# Shaping a minibinder for beta-hydroxyacyl-ACP dehydratase

Beta-hydroxyacyl-ACP dehydratase is an enzyme of bacterial fatty acid synthesis, and this one comes from Pseudomonadota. The site of interest combines an exposed beta strand, a neighboring helix and the loops around them.

Target sequence: MAETSRVIGFTELKERYLPQRYPLLLLDRVTGFAAGEWIEAIKAVTGNSPDLVGHFPERAILPGSAMMQSFAQLGIVFFKVTNGALADNELTVVTSFKIRLMAPVIPGEIMRLRLAARRFSPTVGVFRGDAEVDGRKVAAVTLTIAKTRLSTYADIPW

The binder is a 66-residue miniprotein that pairs its first strand with the target's strand and lays its first helix alongside.

Starting binder: SHRLYEMIEDFVQAFLRNRDEDGTYDSLEIIVLNEDGNEVLHEVFRATEPTAEIEARVEAAREQLN

Predicted starting complex, target first:
């Protein structure tokens, strides 16, 4: 059942929800969620961000890869607030990503990301979502995330 | 005006990297809208396409939108 909106600050995200570390950890704060239904977060885009190195010297914009990864990380948090922590032998992977791109995001802007589950089970989520800056939608997305086991990759010589 | 086509290469490179690393990324669909809300690009890239063909389509899309 949906619970009252709760903030998950950066330290808690890093320590409990997301495996990524600087400079790959992209979300700054989860601003609210209803387990199994929806989640929201913010990413502040700064002129100092490693994401902007070489992108572009004359005109800095947030790379598409950073936007894609930000949604993927938000999906991970959605899985965890809904189903609890992943087991040591589990991981999540993005299996499809669709984006309608409407505007770039530039330094000094705060990107507000939202995902809502269209279909969700313990092993697969299909999400619709969007990103906004100052109330303007900059992207709309559809994202599929699957939970799988490391044993699926047992033959890889890690 | 905004030239969103510059972001297409970023999305495609992220897709190719994830496909090669994870093996599970099946498709990337990108739709770019102009300031009037009209579609100016619509591409679907599938994991089964050779990298060279994907990169050629990205280059052709960049040239078409310039």
């Amino acid at each position: 059942m949906a619970e009252t909106s709760r903030v998950i600050g950066f330290t808690e995200l890093k320590e409990r929800y997301l495996p990524q570390r600087y400079p790959l950890l992209l979300l700054d704060r989860v601003t609210g969620f209803a387990a199994g239904e929806w989640i929201e977060a913010i990413k502040a885009v700064t002129g100092n961000s490693p994401d902007l190195v070489g992108h572009f010297p004359e005109r800095a914009i947030l790379p598409g890869s950073a936007m894609m990864q930000s949604f993927a990380q938000l999906g991970i948090v959605f899985f965890k607030v809904t189903n609890g922590a992943l087991a040591d032998n589990e991981l999540t992977v993005v299996t499809s990503f669709k984006i309608r791109l409407m505007a770039p995001v530039i330094p000094g802007e705060i990107m507000r990301l939202r995902l809502a589950a269209r279909r969700f089970s313990p092993t697969v989520g299909v999400f619709r979502g969007d990103a906004e800056v100052d109330g303007r939608k900059v992207a709309a997305v559809t994202l599929t995330i699957a939970k799988t086991r490391l044993s699926t990759y047992a033959d890889i010589p890690w | 005006s905004h030239r969103l086509y510059e972001m297409i290469e970023d999305f495609v490179q992220a897709f190719l990297r994830n496909r090669d690393e994870d093996g599970t990324y099946d498709s990337l669909e990108i739709i770019v809208l102009n300031e009037d809300g009209n579609e100016v690009l619509h591409e679907v890239f599938r994991a089964t396409e050779p990298t060279a063909e994907i990169e050629a389509r990205v280059e052709a899309a960049r040239e078409q939108l310039n």

The structures and binding effects described here all come from a computer model, so treat them as plausible estimates that no experiment has checked. Each round alters the best design so far, the incumbent, and is compared with it.

## The helix and the loop that follows

Q: In round 1, what comes of changing binder Phe11 to Tyr and Tyr25 to Pro? Phe11, on the helix, sits against target Gly64, Met68, Phe97, Ile99 and Leu101. Tyr25, in the loop, touches target Met68 and Val94.

A: The pair is predicted to be deleterious, and the starting design stays. The variant cannot be placed reliably on the target. A buried hydroxyl or a stiffened loop could be responsible.

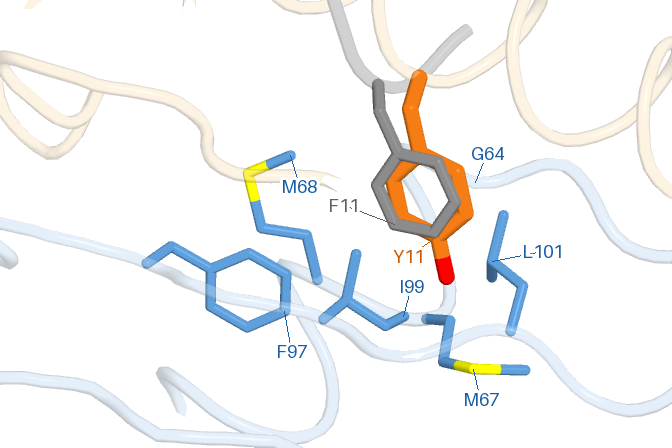
Binder Phe11 to Tyr near target Met68, Phe97 and Ile99, with the old side chain gray, the new one orange and target residues blue. Dashes in these pictures mark polar contacts in a single prediction; a bond that most other predictions lack is treated as absent in the text.

Q: Round 2 changes only binder Tyr25 to Ile. What happens without the ring that touches target Met68 and Val94?

A: This is predicted to be beneficial, and the variant becomes the incumbent. Ile25 keeps target Val94 and trades Met68 for Thr95. A compact, branched side chain may fit better against the strand.

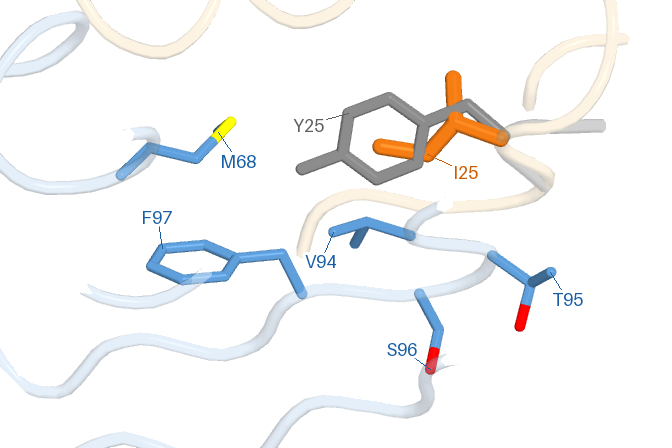
Binder Tyr25 to Ile beside target Met68, Val94 and Thr95.

Q: How does round 3 fare with binder Arg3 to Glu and Phe11 to Leu? Arg3 has no lasting target contact, while Phe11 spans the hydrophobic patch between the target's helix and strand.

A: Together they are predicted to be beneficial, and both carry forward. Glu3 forms a salt bridge with target Arg59 and touches Ile61 and Pro104. Leu11 reaches only target Gly64 and Met68, while binder Met7 picks up target Gly64 and Met67. Better charge pairing, easier packing or both could explain the gain.

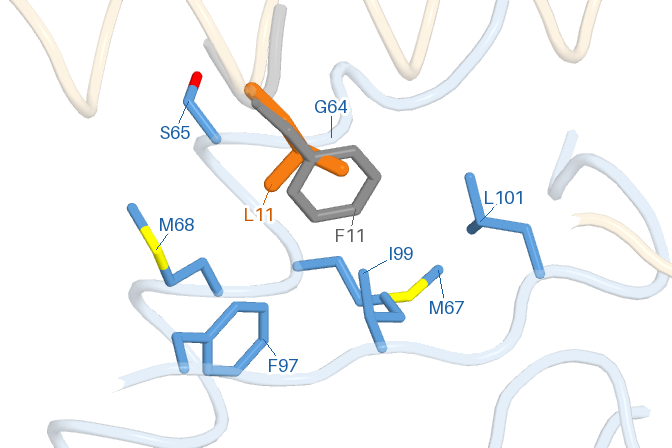
Binder Phe11 to Leu among target Gly64, Met68, Phe97 and Leu101.

Q: What about binder Leu11 to Val with Ser27 to Met, in round 4? Leu11 rests on target Gly64 and Met68, and Ser27 pairs its backbone with target Phe97.

A: The combination is predicted to be strongly deleterious and is dropped. Both positions keep those contacts, but others slip, including binder Met7 against target Gly64. Valine is shorter and less suited to a helix, which may matter, though the bulkier Met27 could also be at fault.

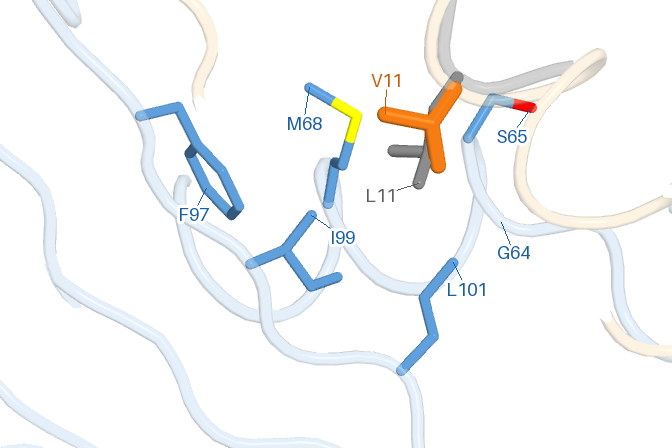
Binder Leu11 to Val facing target Gly64 and Met68.

Q: Round 5 changes binder Asp10 to Gly and Glu29 to Phe. Asp10 touches target Pro63 and hydrogen-bonds to Gly64 and Ser65. Glu29 pairs with the target strand and forms a salt bridge with its Lys98. What follows?

A: These changes are predicted to be strongly deleterious, so the incumbent stands. No dependable binding arrangement emerges. Losing either side chain's polar interactions could hurt, and glycine may also loosen the helix.

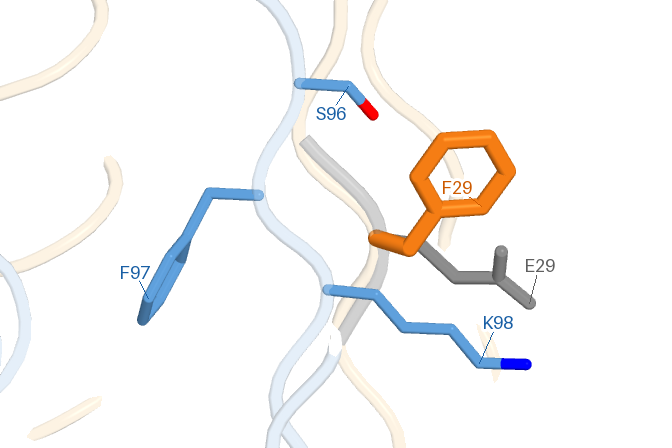
Binder Glu29 to Phe beside target Ser96, Phe97 and Lys98.

Q: In round 6, what does binder Leu11 to Lys do where the leucine meets target Gly64 and Met68?

A: Lysine is predicted to be strongly deleterious, and leucine stays. The binder's placement becomes uncertain, probably because burying a charge in this hydrophobic patch is costly.

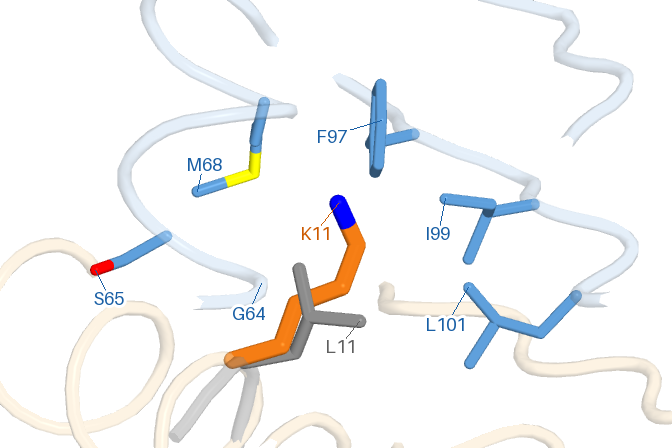
Binder Leu11 to Lys, overlaid on the earlier design's pose, near target Gly64, Met68 and Phe97.

Q: Round 7 takes binder Asp10 to Tyr. How does a ring compare with the aspartate that touches target Pro63 and hydrogen-bonds to Gly64 and Ser65?

A: The swap is predicted to be strongly deleterious and is discarded. Tyr10 leans on target His55 and Pro63, but the hydrogen bonds are gone. Backbone NH groups at the start of a helix welcome a nearby oxygen, and tyrosine is probably too long to offer one here.

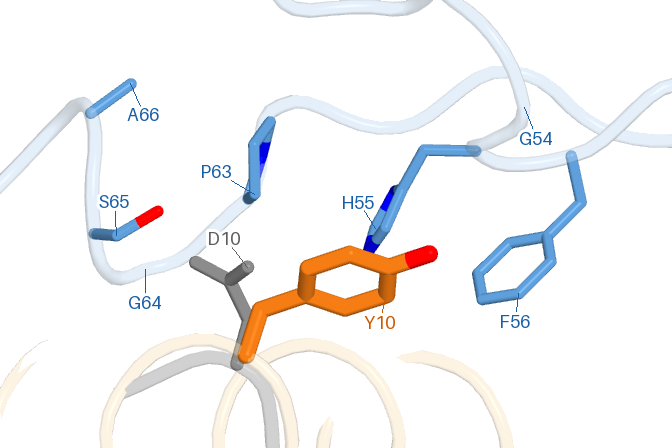
Binder Asp10 to Tyr near target His55, Pro63, Gly64 and Ser65.

## Toward the ends of the helix

Q: Binder Ile8 only grazes target Leu101. What is the effect of Ile8 to Pro in round 8?

A: It is predicted to be deleterious, and Ile8 remains. Pro8 settles against target Leu101, but binder Glu3 loses target Arg59 and Ile61. Proline likely distorts the helix and shifts its first turn.

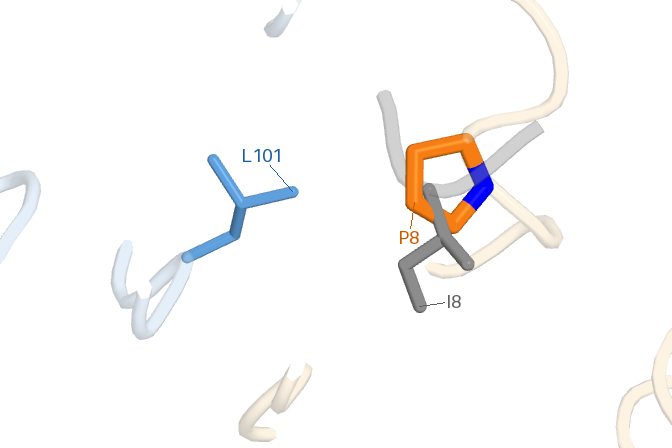
Binder Ile8 to Pro next to target Leu101.

Q: Binder Leu4 lies against target Ala103 and Pro104. How does Leu4 to Val do in round 9?

A: The change is predicted to be neutral and is not kept. Val4 makes no consistent target contact, which suggests that leucine's packing here contributes little.

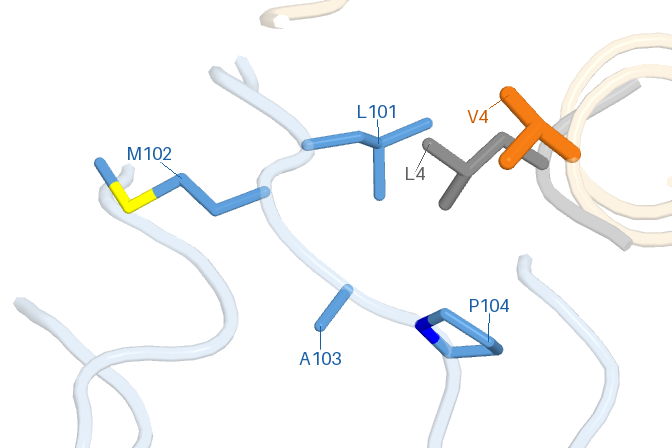
Binder Leu4 to Val near target Met102, Ala103 and Pro104.

Q: Round 10 changes binder Asn18 to Gln, at a position that just brushes target Met68. Does the extra length matter?

A: Glutamine is predicted to be beneficial and joins the incumbent. It hydrogen-bonds to the backbone of target Val94, which the shorter asparagine presumably cannot reach.

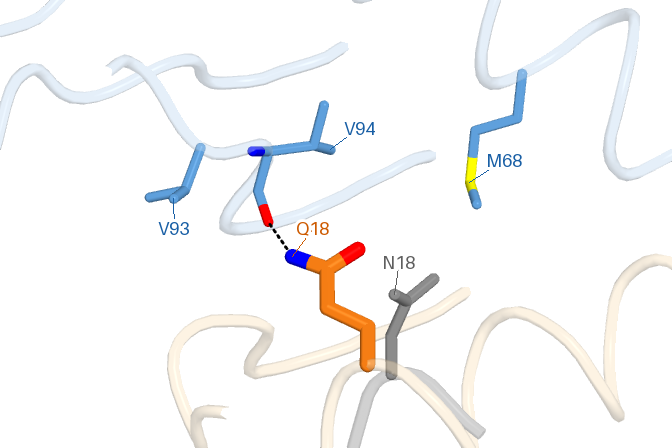
Binder Asn18 to Gln near target Met68, Val93 and Val94.

## The paired strands and the helix beside them

Q: What happens in round 11, with binder Gln18 to Met and Leu33 to Glu? Gln18 bonds to target Val94. Leu33 touches target Arg100 and Met102 and pairs its backbone with Leu101.

A: Overall the pair is predicted to be neutral, leaving the incumbent in place. Met18 touches target Val94 without a hydrogen bond, and Glu33 keeps leucine's contacts while adding a salt bridge to target Arg100. A loss and a gain may cancel, or both may be small.

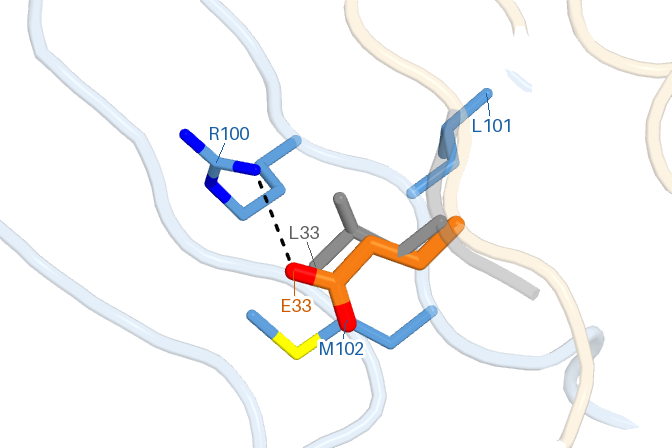
Binder Leu33 to Glu beside target Arg100, Leu101 and Met102.

Q: Round 12 tries binder Asp10 to Ser. Aspartate bonds to the backbone of target Gly64 and Ser65, and to the latter's side chain. How does serine compare?

A: Serine is predicted to be neutral, and Asp10 is retained. The bonds to the target backbone survive, while the one to the side chain goes. A small residue with a well-placed oxygen seems to matter more than charge.

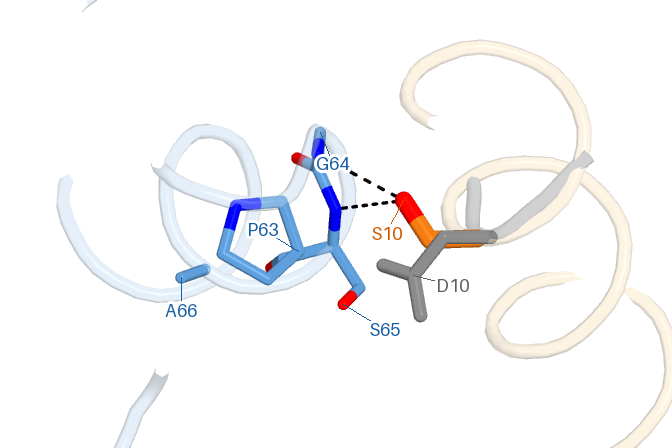
Binder Asp10 to Ser at target Pro63, Gly64 and Ser65.

Q: In round 13, what do binder Gln18 to His and Ile25 to Ser bring? Gln18 bonds to target Val94, and Ile25 rests on target Thr95.

A: They are predicted to be strongly deleterious, and neither is kept. His18 finds no stable partner, and Ser25 only skims target Val94 and Thr95. Loosening both positions probably leaves this end of the interface poorly anchored.

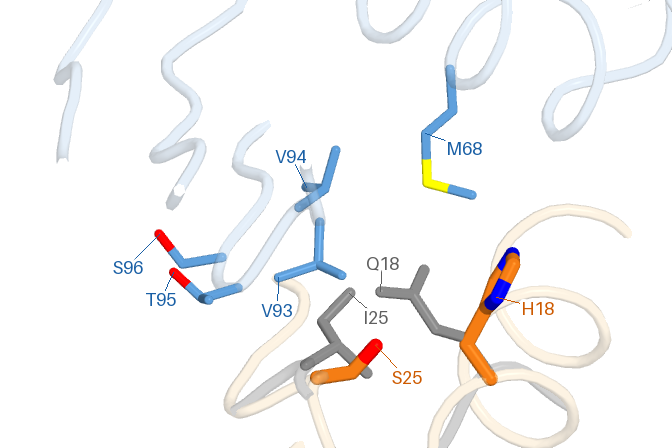
Binder Gln18 to His and Ile25 to Ser near target Met68, Val94 and Thr95.

Q: Binder Asp26 and Ser27 make backbone hydrogen bonds to target Thr95 and Phe97, respectively. What of Asp26 to Leu with Ser27 to His, in round 14?

A: This pairing is predicted to be deleterious and is set aside. The backbone bonds persist, and His27 adds one to target Thr95, so the contacts do not explain the result.

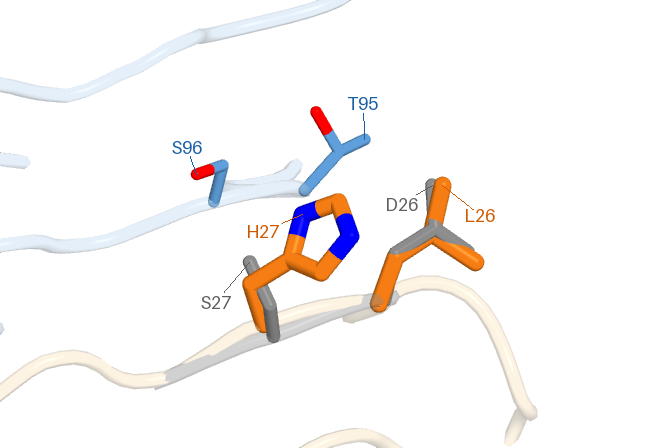
Binder Asp26 to Leu and Ser27 to His beside target Thr95 and Ser96.

Q: On the helix, binder Ala14 touches target Ser65. What does Ala14 to Glu do in round 15?

A: The effect is predicted to be neutral, so the incumbent holds. Glu14 still touches target Ser65 and gains a hydrogen bond to Gln69, but binder Gln18 loses its bond to target Val94. These shifts may offset each other.

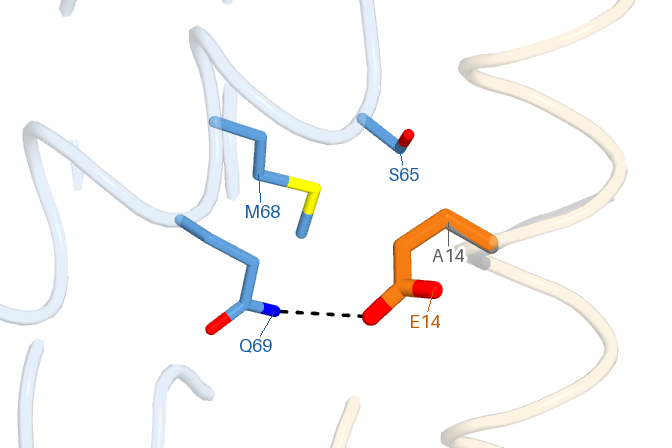
Binder Ala14 to Glu near target Ser65, Met68 and Gln69.

## The margins of the interface

Q: Round 16 combines binder Ile8 to Val with Val32 to Arg. Ile8 grazes target Leu101, and Val32, on the strand, sits against it. What is the result?

A: The two together are predicted to be strongly deleterious and are dropped. Both new side chains make only glancing contact with target Leu101. A long, charged arginine may suit this hydrophobic spot poorly, though this round alone cannot separate the changes.

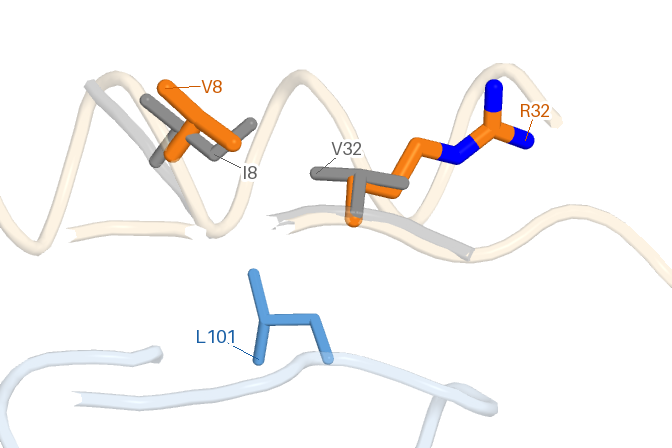
Binder Ile8 to Val and Val32 to Arg around target Leu101.

Q: Binder Val40, on the second strand, has no regular contact with the target. How does Val40 to Ile fare in round 17?

A: It is predicted to be neutral, and Val40 stays. Ile40 also sits clear of the target, probably why it matters little, although binder Val32 loses its contact with target Leu101.

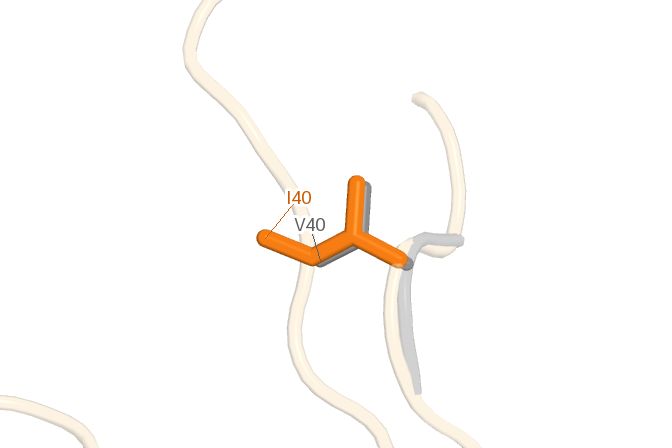
Binder Val40 to Ile, with no target residue close enough to show.

Q: In round 18, binder Ile8 to Val comes with Ala14 to Glu. Ile8 lightly touches target Leu101, and Ala14 meets target Ser65. How do they do together?

A: The combination is predicted to be beneficial, and both changes are kept. Val8 still only grazes target Leu101. Glu14 bonds to target Gln69, and binder Gln18 again releases target Val94. Since Glu14 alone is neutral, Val8 appears to help, at least in its company, but the contacts do not show why. The result also points toward Arg32 as the problem in round 16.

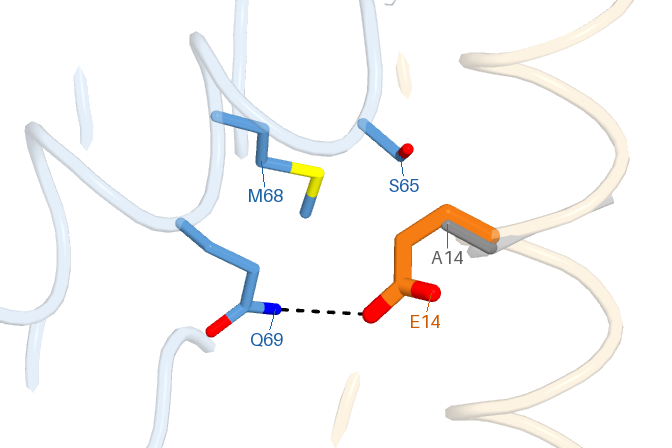
Binder Ala14 to Glu facing target Ser65, Met68 and Gln69.

## The whole interface

The round 18 design is the best of the series, ranking far above the start with a confidently predicted interface. It carries Arg3 to Glu, Ile8 to Val, Phe11 to Leu, Ala14 to Glu, Asn18 to Gln and Tyr25 to Ile.

Final binder: SHELYEMVEDLVQEFLRQRDEDGTIDSLEIIVLNEDGNEVLHEVFRATEPTAEIEARVEAAREQLN

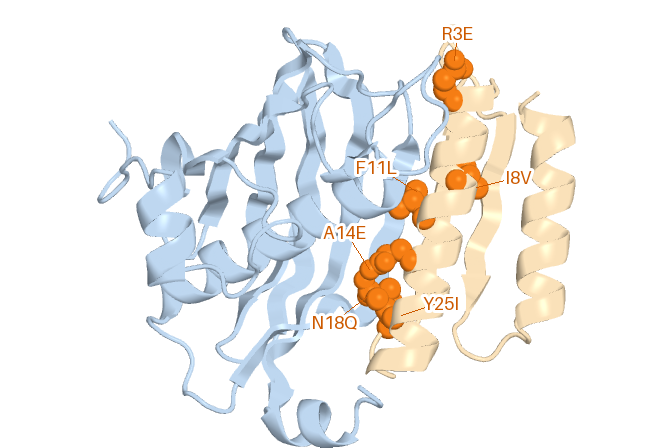
The final complex, with the target pale blue, the binder pale orange and side chains that differ from the start as orange spheres.

The predictions favor a binder whose residues 26 to 33 pair through their backbone with the target strand from Thr95 to Leu101. Along that stretch, the best design keeps Asp26 and Ser27, sets Glu29 opposite target Lys98 and rests Val32 on target Leu101. Just before it, a branched hydrophobic Ile25 is preferred against target Val94 and Thr95.

On the binder helix, they favor a small hydrogen-bond acceptor, Asp or Ser, at position 10, facing the backbone of target Gly64 and Ser65. Position 11 suits a medium-sized hydrophobic residue such as Leu against target Met68. Gln is preferred to Asn at 18, although its hydrogen bond is absent from the best design. Glu3 near target Arg59, Glu14 near target Gln69 and binder Val8 also belong to that design, but like Leu11 they show a gain only within paired changes.

The predictions argue most clearly against lysine at binder position 11, a large ring at 10 and proline at 8. Paired changes also caution against arginine at 32, and against giving up the contacts at 18 and 25 together. Binder positions 4 and 40 appear to tolerate conservative swaps.